Scientist: One arginine stands out on this target, the reverse transcriptase zinc-binding domain-containing protein from the mussel Mytilus coruscus. The starting binder, an 80-residue minibinder, sets an acid against it. These are the two chains.
Target: MNKLQWKHQYKIAINNYWSKTYKDQSANKSTLKHLCVDQVEIGKPHQIWQSIGSSVTEVKRSINHCRIATGTYLLQTNIAKFSNNKETATCPLCGLEEEDMTHMLTSCILLHGVRKTHLLRLKNIIIGYIGLRQWNEFFSDKQSITQLIVDPSYYSKTMKSLSNLAHITKATSEMCYEIHHKRLILKLELNIT
Starting binder: MDDDDDDDDDDDDEKKKKAKKEMREFFEEFNSLADLLEAMVDGLDDDDNPSDLVEIIKEIFWFFTVFVIIKLVILELFYD

Backbone model:
């Protein structure tokens, strides 16, 4: 192997190492763990944007959904981390668990009413596309449901068509927005900042 | 004030504090922008032709969302 071939192989090995390390660290980091960064392309909007129309309501839903998808939606686990745990990570609504994305979308008892309606609708839509067996295979735990709600494009191959994925994405955007709205109302009623 | 004297020698803790402060400020800035754009979209509710301006706001927010993703990728390399 001549000197030029060695430099080329060394550069390839370094790039592969950093690419793998970067992906491994992204998978373990809190803010982007549910976002399909593979779907982020220059000049091509993410599925969340492609699925919406131009109505005021749909744009508001997509703005909120992007806060959730990027992990910039402010939850108590973020606030605790920023304050070196001087502020609590405990959910200010229920007081029973840490308020992370999975808790807000799947578990908080004060959000149960709004969540139940939308999750049942989402389940029925997806069962209609992939059947009950595949629903049970892919969506049997809270983390998989959180992934589905936060960024449905993670399951783009499972949903079989872009039309199916667009329908699911509209449903998850609506669900995220209604949960967000209820959370804000409850925080005001309970004098939570 | 009283941190400036110590920080060159205790800089691991100071780097972590600075990174957390930068991450918090970035969250607040993006959320303030998102609130502003939502309010602007709400102000268009009463017009027959809101779709053109709503589309512009949608494109602006997508641009900032891409910027957020890139910034978070960079910040998470240093945050841990």
């Amino acid at each position: 192997m001549n000197k030029l071939q060695w430099k080329h192989q060394y550069k390839i090995a370094i790039n592969n190492y950093w690419s793998k390390t970067y992906k491994d660290q992204s998978a373990n980091k809190s803010t982007l763990k549910h976002l399909c960064v593979d779907q982020v392309e220059i000049g091509k909007p993410h599925q969340i944007w492609q699925s919406i129309g131009s109505s005021v309501t749909e744009v508001k839903r997509s703005i909120n959904h992007c806060r959730i998808a990027t992990g910039t939606y402010l939850l108590q686990t973020n606030i605790a981390k920023f304050s070196n745990n001087k502020e609590t990570a405990t959910c200010p609504l229920c007081g029973l668990e840490e308020e992370d994305m999975t808790h807000m979308l799947t578990s908080c008892i004060l959000l149960h009413g709004v969540r139940k309606t939308h999750l049942l609708r989402l389940k029925n839509i997806i069962i209609g596309y992939i059947g009950l067996r595949q629903w049970n295979e892919f969506f049997s735990d809270k983390q998989s449901i959180t992934q589905l709600i936060v960024d449905p494009s993670y399951y783009s191959k499972t949903m079989k068509s872009l039309s199916n994925l667009a329908h699911i994405t509209k449903a998850t955007s609506e669900m995220c927005y209604e949960i967000h709205h209820k959370r804000l109302i409850l925080k005001l009623e309970l004098n939570i900042t | 004030m009283d941190d400036d004297d110590d920080d060159d020698d205790d800089d691991d803790d100071e780097k972590k504090k600075k990174a957390k402060k930068e991450m918090r400020e970035f969250f607040e800035e993006f959320n303030s922008l998102a609130d502003l754009l939502e309010a602007m979209v709400d102000g268009l509710d009463d017009d027959d032709n809101p779709s053109d301006l709503v589309e512009i706001i949608k494109e602006i927010f997508w641009f900032f969302t891409v910027f957020v993703i890139i910034k978070l990728v960079i910040l998470e390399l240093f945050y841990d």
What does the binder do around that arginine?

Colleague: It is Arg67 of the target. Binder Asp35 forms a salt bridge with it, while binder Phe30 and Ala34 pack against it. All three sit on the binder's first helix, which also sends Asp42 to target Lys60 and Phe27 to target Phe82. The second helix covers greasier ground: its Phe61 lies on target Ile63 and Cys66, and its Trp62 on target Pro45 and Trp49. Nothing here is measured in a lab. The structures are computed, and each effect is judged from how a structure prediction model rates the interface, so real binding remains unknown.

Scientist: Take Leu37Gln first. Leu37 is on the first helix and only grazes target Ile63. What does a polar side chain do there?

Colleague: The predicted effect is strongly negative, and the starting design stays the current lead. The model no longer settles on a reliable docked arrangement, so there are no new contacts to read. Glutamine is a poor stand-in for a greasy side chain, but so light a contact hardly explains the size of the loss.

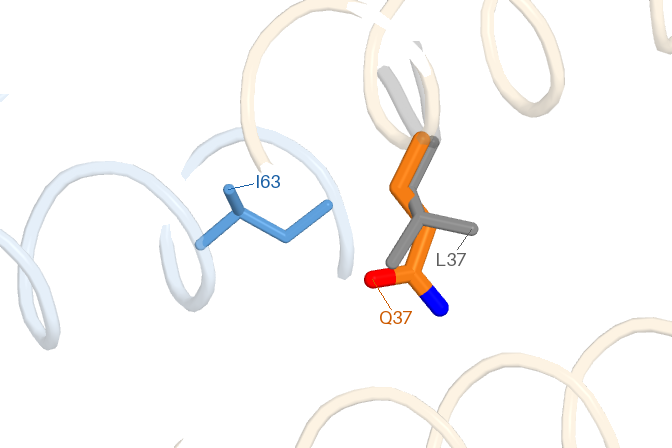
Close-up of Leu37Gln, with the old side chain in gray, the new one in orange and target Ile63 in blue. Only one of the repeated predictions is pictured each time, with dashes for its possible hydrogen bonds; only those that persist from model to model count as bonds in the text.

Scientist: Next is Glu38Gln/Glu76Pro. Glu38 packs on target Lys60. Glu76, near the end of the second helix, packs on target Lys29 and hydrogen-bonds to Thr31.

Colleague: This variant is predicted to bind worse, so neither replacement is kept. Again the model gives no dependable pose. Proline tends to disrupt helices, which may contribute, but the pair can't be separated.

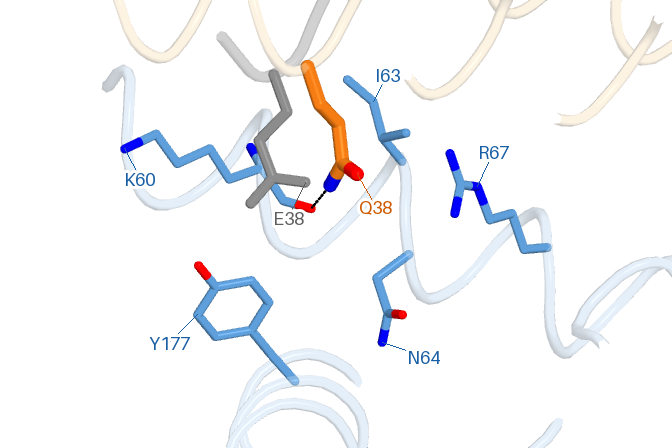
Close-up of Glu38Gln, with target Lys60, Ile63, Asn64, Arg67 and Tyr177 drawn.

Scientist: What about Arg24Glu/Leu77Asn? Arg24 packs on target Phe82, and Leu77 just brushes target Gln25.

Colleague: There is no clear predicted change, and the current lead stands. Glu24 still packs on Phe82, while Asn77 picks up a hydrogen bond to target Lys29. The flat result suggests that Phe82 doesn't depend on a positive charge at position 24.

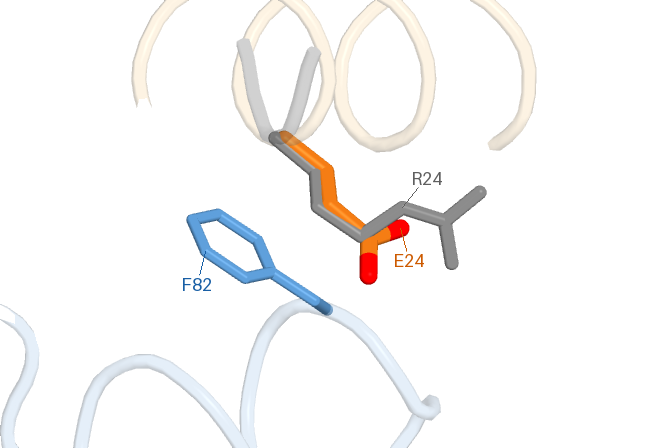
Close-up of Arg24Glu beside target Phe82.

Scientist: Phe30Lys/Glu38Asp puts a positive charge where Phe30 packs on target Arg67 and Thr72. It also shortens the acid that packs on Lys60.

Colleague: A large predicted loss follows, and the lead is unchanged. The docked arrangement becomes unreliable. Lysine near Arg67 sets like charge against like, a probable part of the problem, though the shorter acid may share the blame.

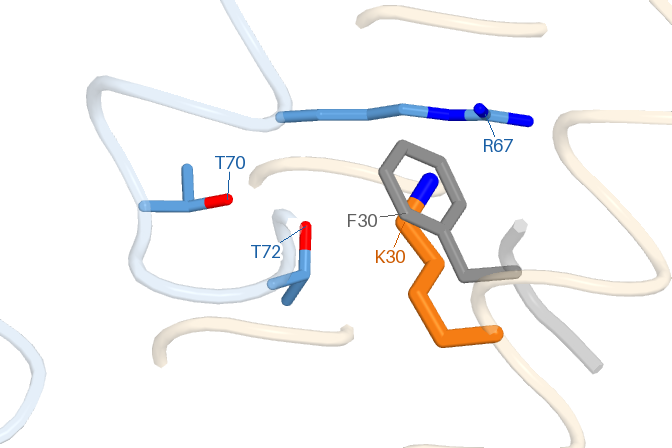
Close-up of Phe30Lys, with target Arg67, Thr70 and Thr72 drawn.

Scientist: Then there is a triple, Val41Ala/Lys58Glu/Tyr79Phe. Val41 packs on target Val56 and Val59, Lys58 on Ile52 and Val59, and Tyr79 on Lys81.

Colleague: It is predicted to bind much worse, and none of the three is carried forward. No trustworthy pose comes back. Alanine offers the target's valines less greasy surface, which may matter, but the variant doesn't single out any one replacement.

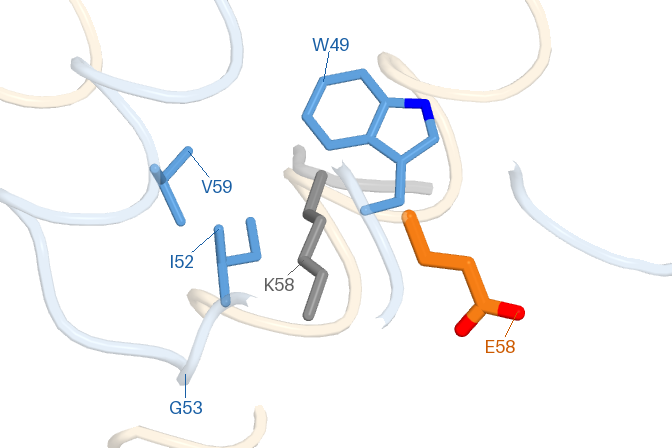
Close-up of Lys58Glu, the variant laid onto the earlier design's pose, with target Trp49, Ile52, Gly53 and Val59 drawn.

Scientist: Consider Phe30Ile/Asp35Thr/Asp42Gly. Phe30 covers target Arg67 and Thr72, Asp35 has its salt bridge with Arg67, and Asp42 has one with Lys60.

Colleague: The predicted effect is negative, and heavily so; the lead stays put. The model can't place this binder with confidence. Two acids that faced positive target residues are gone, which is the likeliest reason, although the three replacements arrive together.

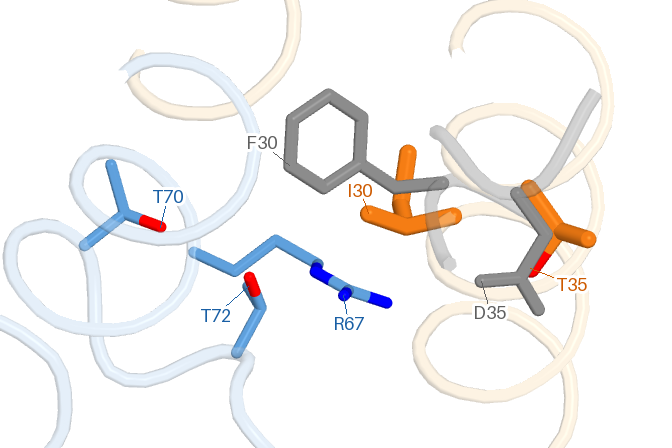
Close-up of Phe30Ile and Asp35Thr, with target Arg67, Thr70 and Thr72 drawn.

Scientist: Leu77Met changes one greasy side chain for another, at the spot that merely brushes target Gln25.

Colleague: The prediction barely moves, so the current lead remains. Met77 has no lasting contact with the target, and binder Val41 now also packs on target Lys60. With so little contact at position 77 before or after, a neutral result is unsurprising.

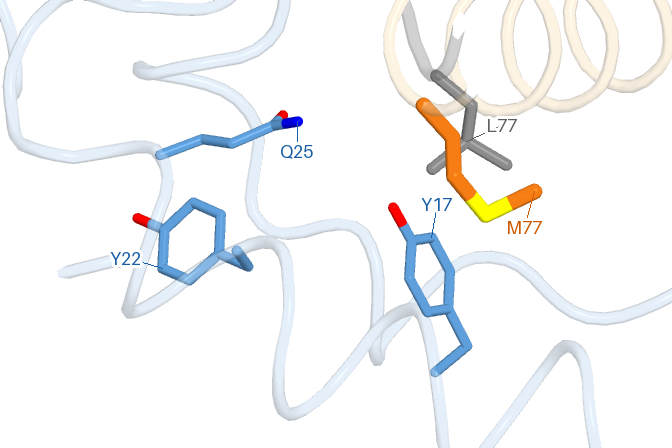
Close-up of Leu77Met, with target Tyr17, Tyr22 and Gln25 drawn.

Scientist: And trimming two aromatics, Phe27Ile/Phe30Val? Phe27 spreads over target Gly71, Thr72, Leu74, Asn78 and Phe82, and Phe30 over Arg67 and Thr72.

Colleague: Overall it comes out level with the lead, which is retained. Ile27 keeps Thr72, Leu74 and Phe82, and Val30 keeps Thr72. Enough greasy contact seems to survive without either ring.

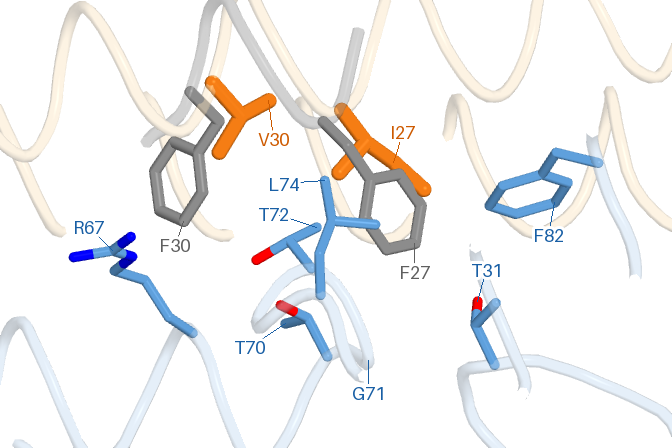
Close-up of Phe27Ile and Phe30Val, with target Thr31, Arg67, Thr70, Gly71, Thr72, Leu74 and Phe82 drawn.

Scientist: Phe27Ile returns with a different partner in Phe27Ile/Lys71Met. Phe27 has the broad contacts just described, while Lys71, on the second helix, has no steady contact with the target.

Colleague: Here there is a predicted gain, and both replacements enter the current lead. Ile27 again holds Thr72, Leu74 and Phe82, and Met71 still touches nothing on the target. Binder Lys20 now packs on Phe82 and Asn31 on Arg67, but Phe30 and Ala34 lose their packing on Arg67. These mixed shifts don't explain the gain, and the pair can't be split.

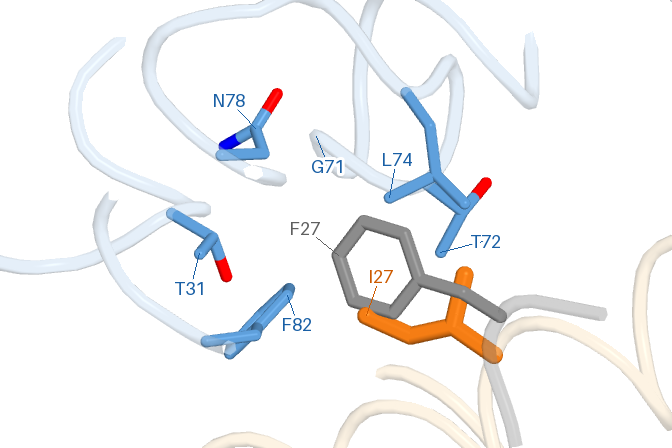
Close-up of Phe27Ile, with target Thr31, Gly71, Thr72, Leu74, Asn78 and Phe82 drawn.

Scientist: On that new lead, try Arg24Ser/Val41Leu/Glu76Asp. Arg24 packs on target Phe82 and forms a salt bridge with Glu87, Val41 sits on Val56 and Val59, and Glu76 hydrogen-bonds to Ser30 and Thr31.

Colleague: The variant is predicted to bind better, and all three replacements are carried forward. Ser24 still packs on Phe82, and Asp76 on Ser30. Leu41 covers Val56 and Val59 and adds Lys60. The larger greasy side chain at 41 is a plausible contributor, but the result belongs to the trio.

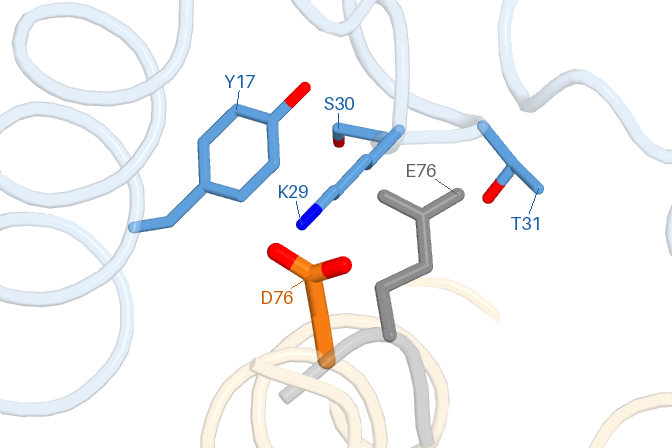
Close-up of Glu76Asp, with target Tyr17, Lys29, Ser30 and Thr31 drawn.

Scientist: Now Ala34Leu/Phe67Tyr. Ala34 only skims target Ile63 and Arg67. The binder's own Phe67 has no steady contact with the target.

Colleague: That brings another predicted gain, and both join the current lead. Leu34 packs properly on Ile63 and Arg67, while Tyr67 still makes no target contact. Binder Glu38 also gains a salt bridge with target Arg67. Leucine's extra greasy surface probably helps, though the tyrosine can't be ruled out.

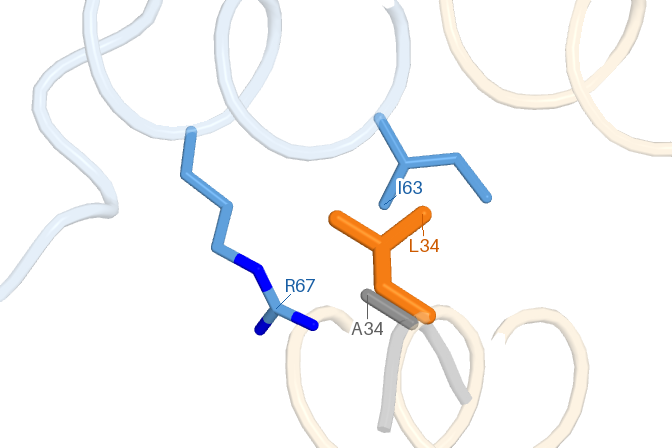
Close-up of Ala34Leu, with target Ile63 and Arg67 drawn.

Scientist: What of Asn49Asp/Glu55Arg? Asn49 is in the loop between the helices and touches nothing on the target. Glu55 opens the second helix's contacts with a hydrogen bond to target Ser54.

Colleague: A predicted loss, so the lead keeps Asn49 and Glu55. Arg55 makes no steady target contact, Asp49 makes none either, and binder Asp46 lets go of target Val56 and Thr57. The missing hydrogen bond to Ser54 may be part of the cost.

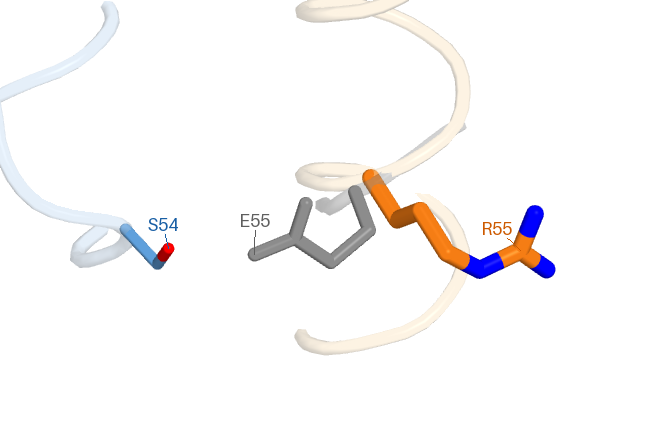
Close-up of Glu55Arg beside target Ser54.

Scientist: Asp35Thr/Glu38Asp alters both acids that now form salt bridges with target Arg67. Glu38 also packs on Ile63.

Colleague: It is predicted to bind far worse, and neither replacement is kept. Thr35 retains only a hydrogen bond to Arg67, and Asp38 turns to Lys60, forming a salt bridge there. Arg67 is thus left without a charged partner from either position, the likely reason for the drop.

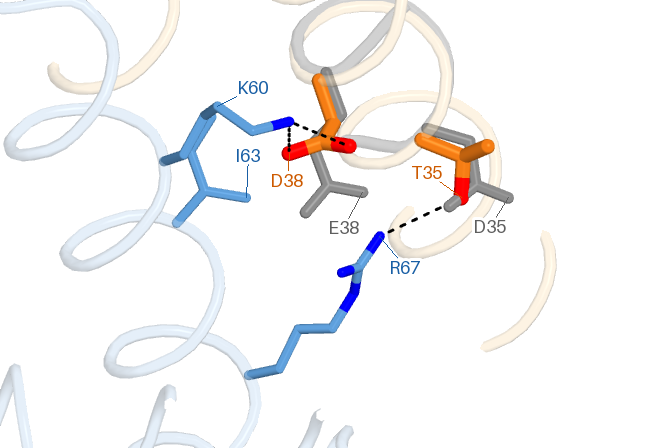
Close-up of Glu38Asp and Asp35Thr, with target Lys60, Ile63 and Arg67 drawn.

Scientist: Val66Glu is a single replacement on the second helix. Val66 lightly touches target Val40, Glu41 and Lys44.

Colleague: The predicted effect is positive, and Glu66 becomes part of the current lead. Its side chain hydrogen-bonds to the backbone of target Gly43, which valine's side chain can't do. That outweighs, it seems, the loss of two contacts elsewhere, Thr65 on Cys66 and Leu77 on Tyr17.

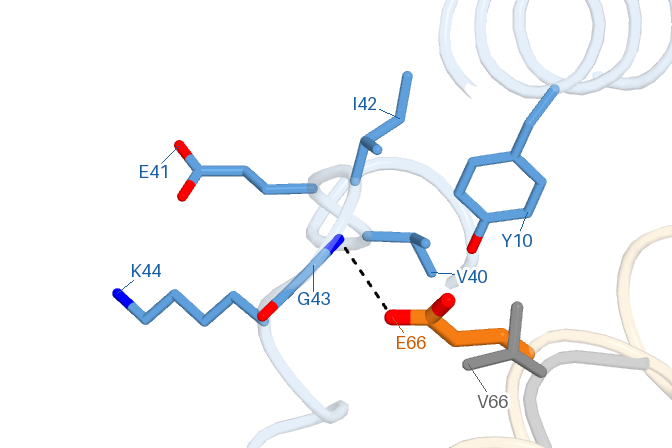
Close-up of Val66Glu, with target Tyr10, Val40, Glu41, Ile42, Gly43 and Lys44 drawn.

Scientist: Does Asn31Thr/Glu38Phe/Glu66Thr hold up? Asn31 hydrogen-bonds to target Arg67 and to the backbone of Thr72, Glu38 has its salt bridge with Arg67, and Glu66 has its bond to Gly43.

Colleague: The model predicts a steep loss, and the lead is untouched. No confident arrangement is left to inspect. Phenylalanine can't replace the negative charge facing Arg67, a likely factor among three simultaneous changes.

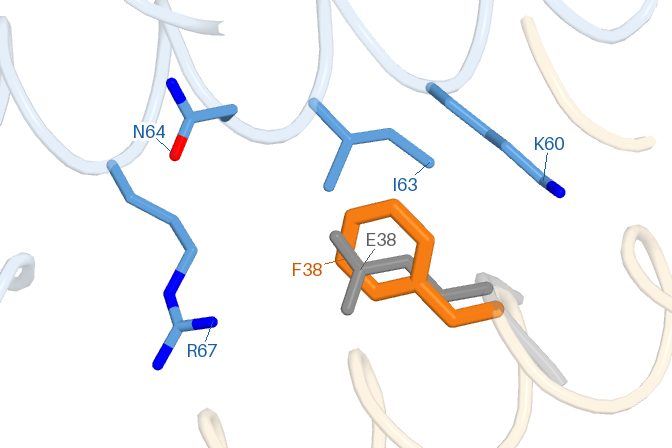
Close-up of Glu38Phe, with target Lys60, Ile63, Asn64 and Arg67 drawn.

Scientist: Ile70Gly removes a whole side chain from the second helix, where Ile70 packs on target Trp6 and Tyr10.

Colleague: Binding is predicted to be worse, and Ile70 stays. Gly70 only grazes Tyr10, and binder Asp76 loses its hydrogen bond to Ser30. With no side chain, glycine leaves the two target aromatics largely uncovered, which probably accounts for the loss.

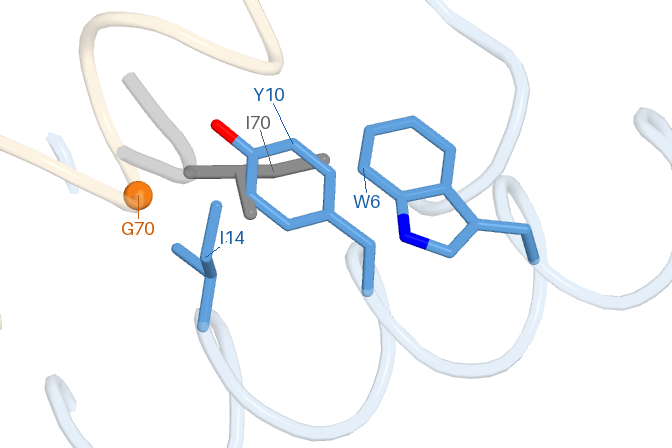
Close-up of Ile70Gly, with target Trp6, Tyr10 and Ile14 drawn.

Scientist: And Phe61Ala? Phe61 packs on target Trp49, Ile52, Ser62, Ile63 and Cys66.

Colleague: The verdict is a predicted loss, so Phe61 remains in the lead. Ala61 reaches only Trp49 and Ile63. Some neighbors compensate, with Lys58 and Trp62 now packing on Trp49, but evidently not enough. The small side chain likely gives up too much greasy contact.

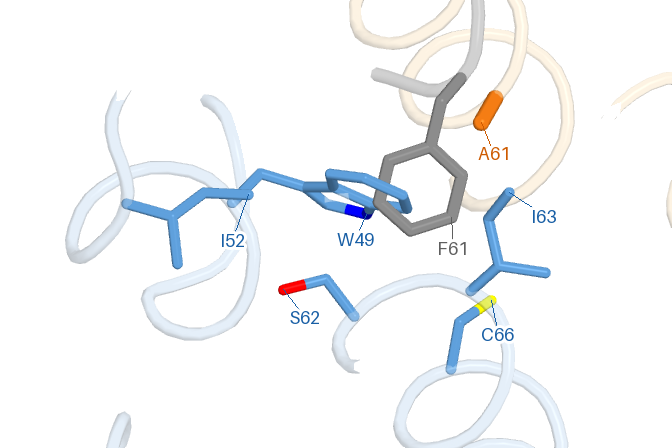
Close-up of Phe61Ala, with target Trp49, Ile52, Ser62, Ile63 and Cys66 drawn.

Scientist: Trp62Gln/Val73Met changes two more positions on that helix. Trp62 packs on target Pro45 and hydrogen-bonds to the backbone of Trp49, and Val73 packs on Ala13.

Colleague: This one is predicted to bind worse, and the lead keeps Trp62 and Val73. Yet Gln62 preserves both of tryptophan's contacts, and Met73 reaches Trp18, Tyr22, Leu32 and Val37. The contacts don't explain the loss.

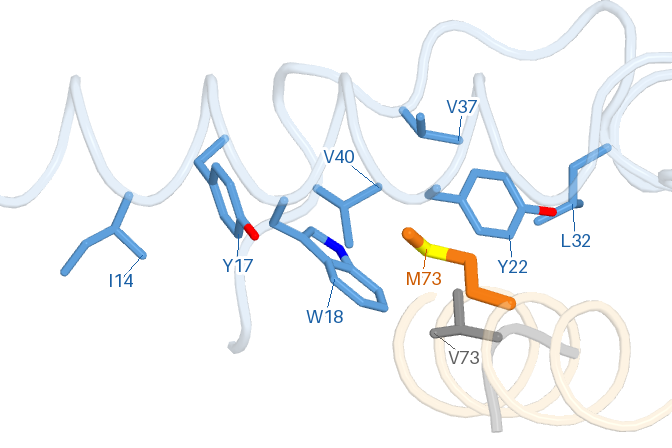
Close-up of Val73Met, with target Ile14, Tyr17, Trp18, Tyr22, Leu32, Val37 and Val40 drawn.

Scientist: Which design stands at the end, and how does it differ from the start?

Colleague: The lead that includes Val66Glu is the overall best, with a large predicted gain over the start. It carries Arg24Ser/Phe27Ile/Ala34Leu/Val41Leu/Val66Glu/Phe67Tyr/Lys71Met/Glu76Asp.
Final binder: MDDDDDDDDDDDDEKKKKAKKEMSEFIEEFNSLLDLLEAMLDGLDDDDNPSDLVEIIKEIFWFFTEYVIIMLVILDLFYD

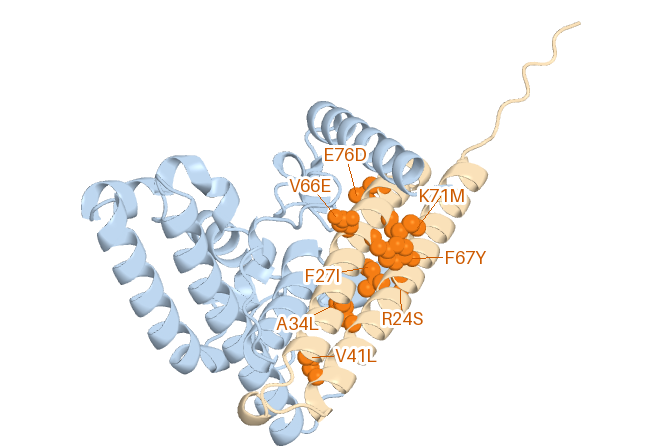
The whole final complex, with the target in pale blue, the binder in pale orange and the side chains that differ from the start as orange spheres.

Scientist: So what does this target want from a binder?

Colleague: The predictions favor acids facing target Arg67, at binder positions 35 and 38. Every variant that alters either is predicted to be worse, even with aspartate at 38, though always alongside other changes. Asp42, opposite target Lys60, also looks worth keeping, on the thinner evidence of one triple variant.

Around those charges, the predictions favor greasy side chains. Phe61 and Ile70 have the clearest support, since each is cut back alone and each cut brings a predicted loss. Leu37 should stay greasy too, although its contacts don't show why. Leucine at 34 and 41 appears in predicted gains, but with partners, while alanine at 41 belongs to a losing triple. Position 27 accepts isoleucine, and position 30 tolerates valine in a neutral pair; lysine at 30 is best avoided.

At the target's loops, polar side chains earn a place. Glu66, tested alone, is favored for its hydrogen bond to Gly43, and Glu55 is the safer choice opposite Ser54. Position 76 accepts aspartate, whereas proline there coincides with a loss. Positions 24 and 77 are more forgiving. Trp62 and Val73 are best left as they are, without a clear reason from the contacts. Above all, avoid stripping the acids from Arg67 or hollowing out the greasy surface beside it.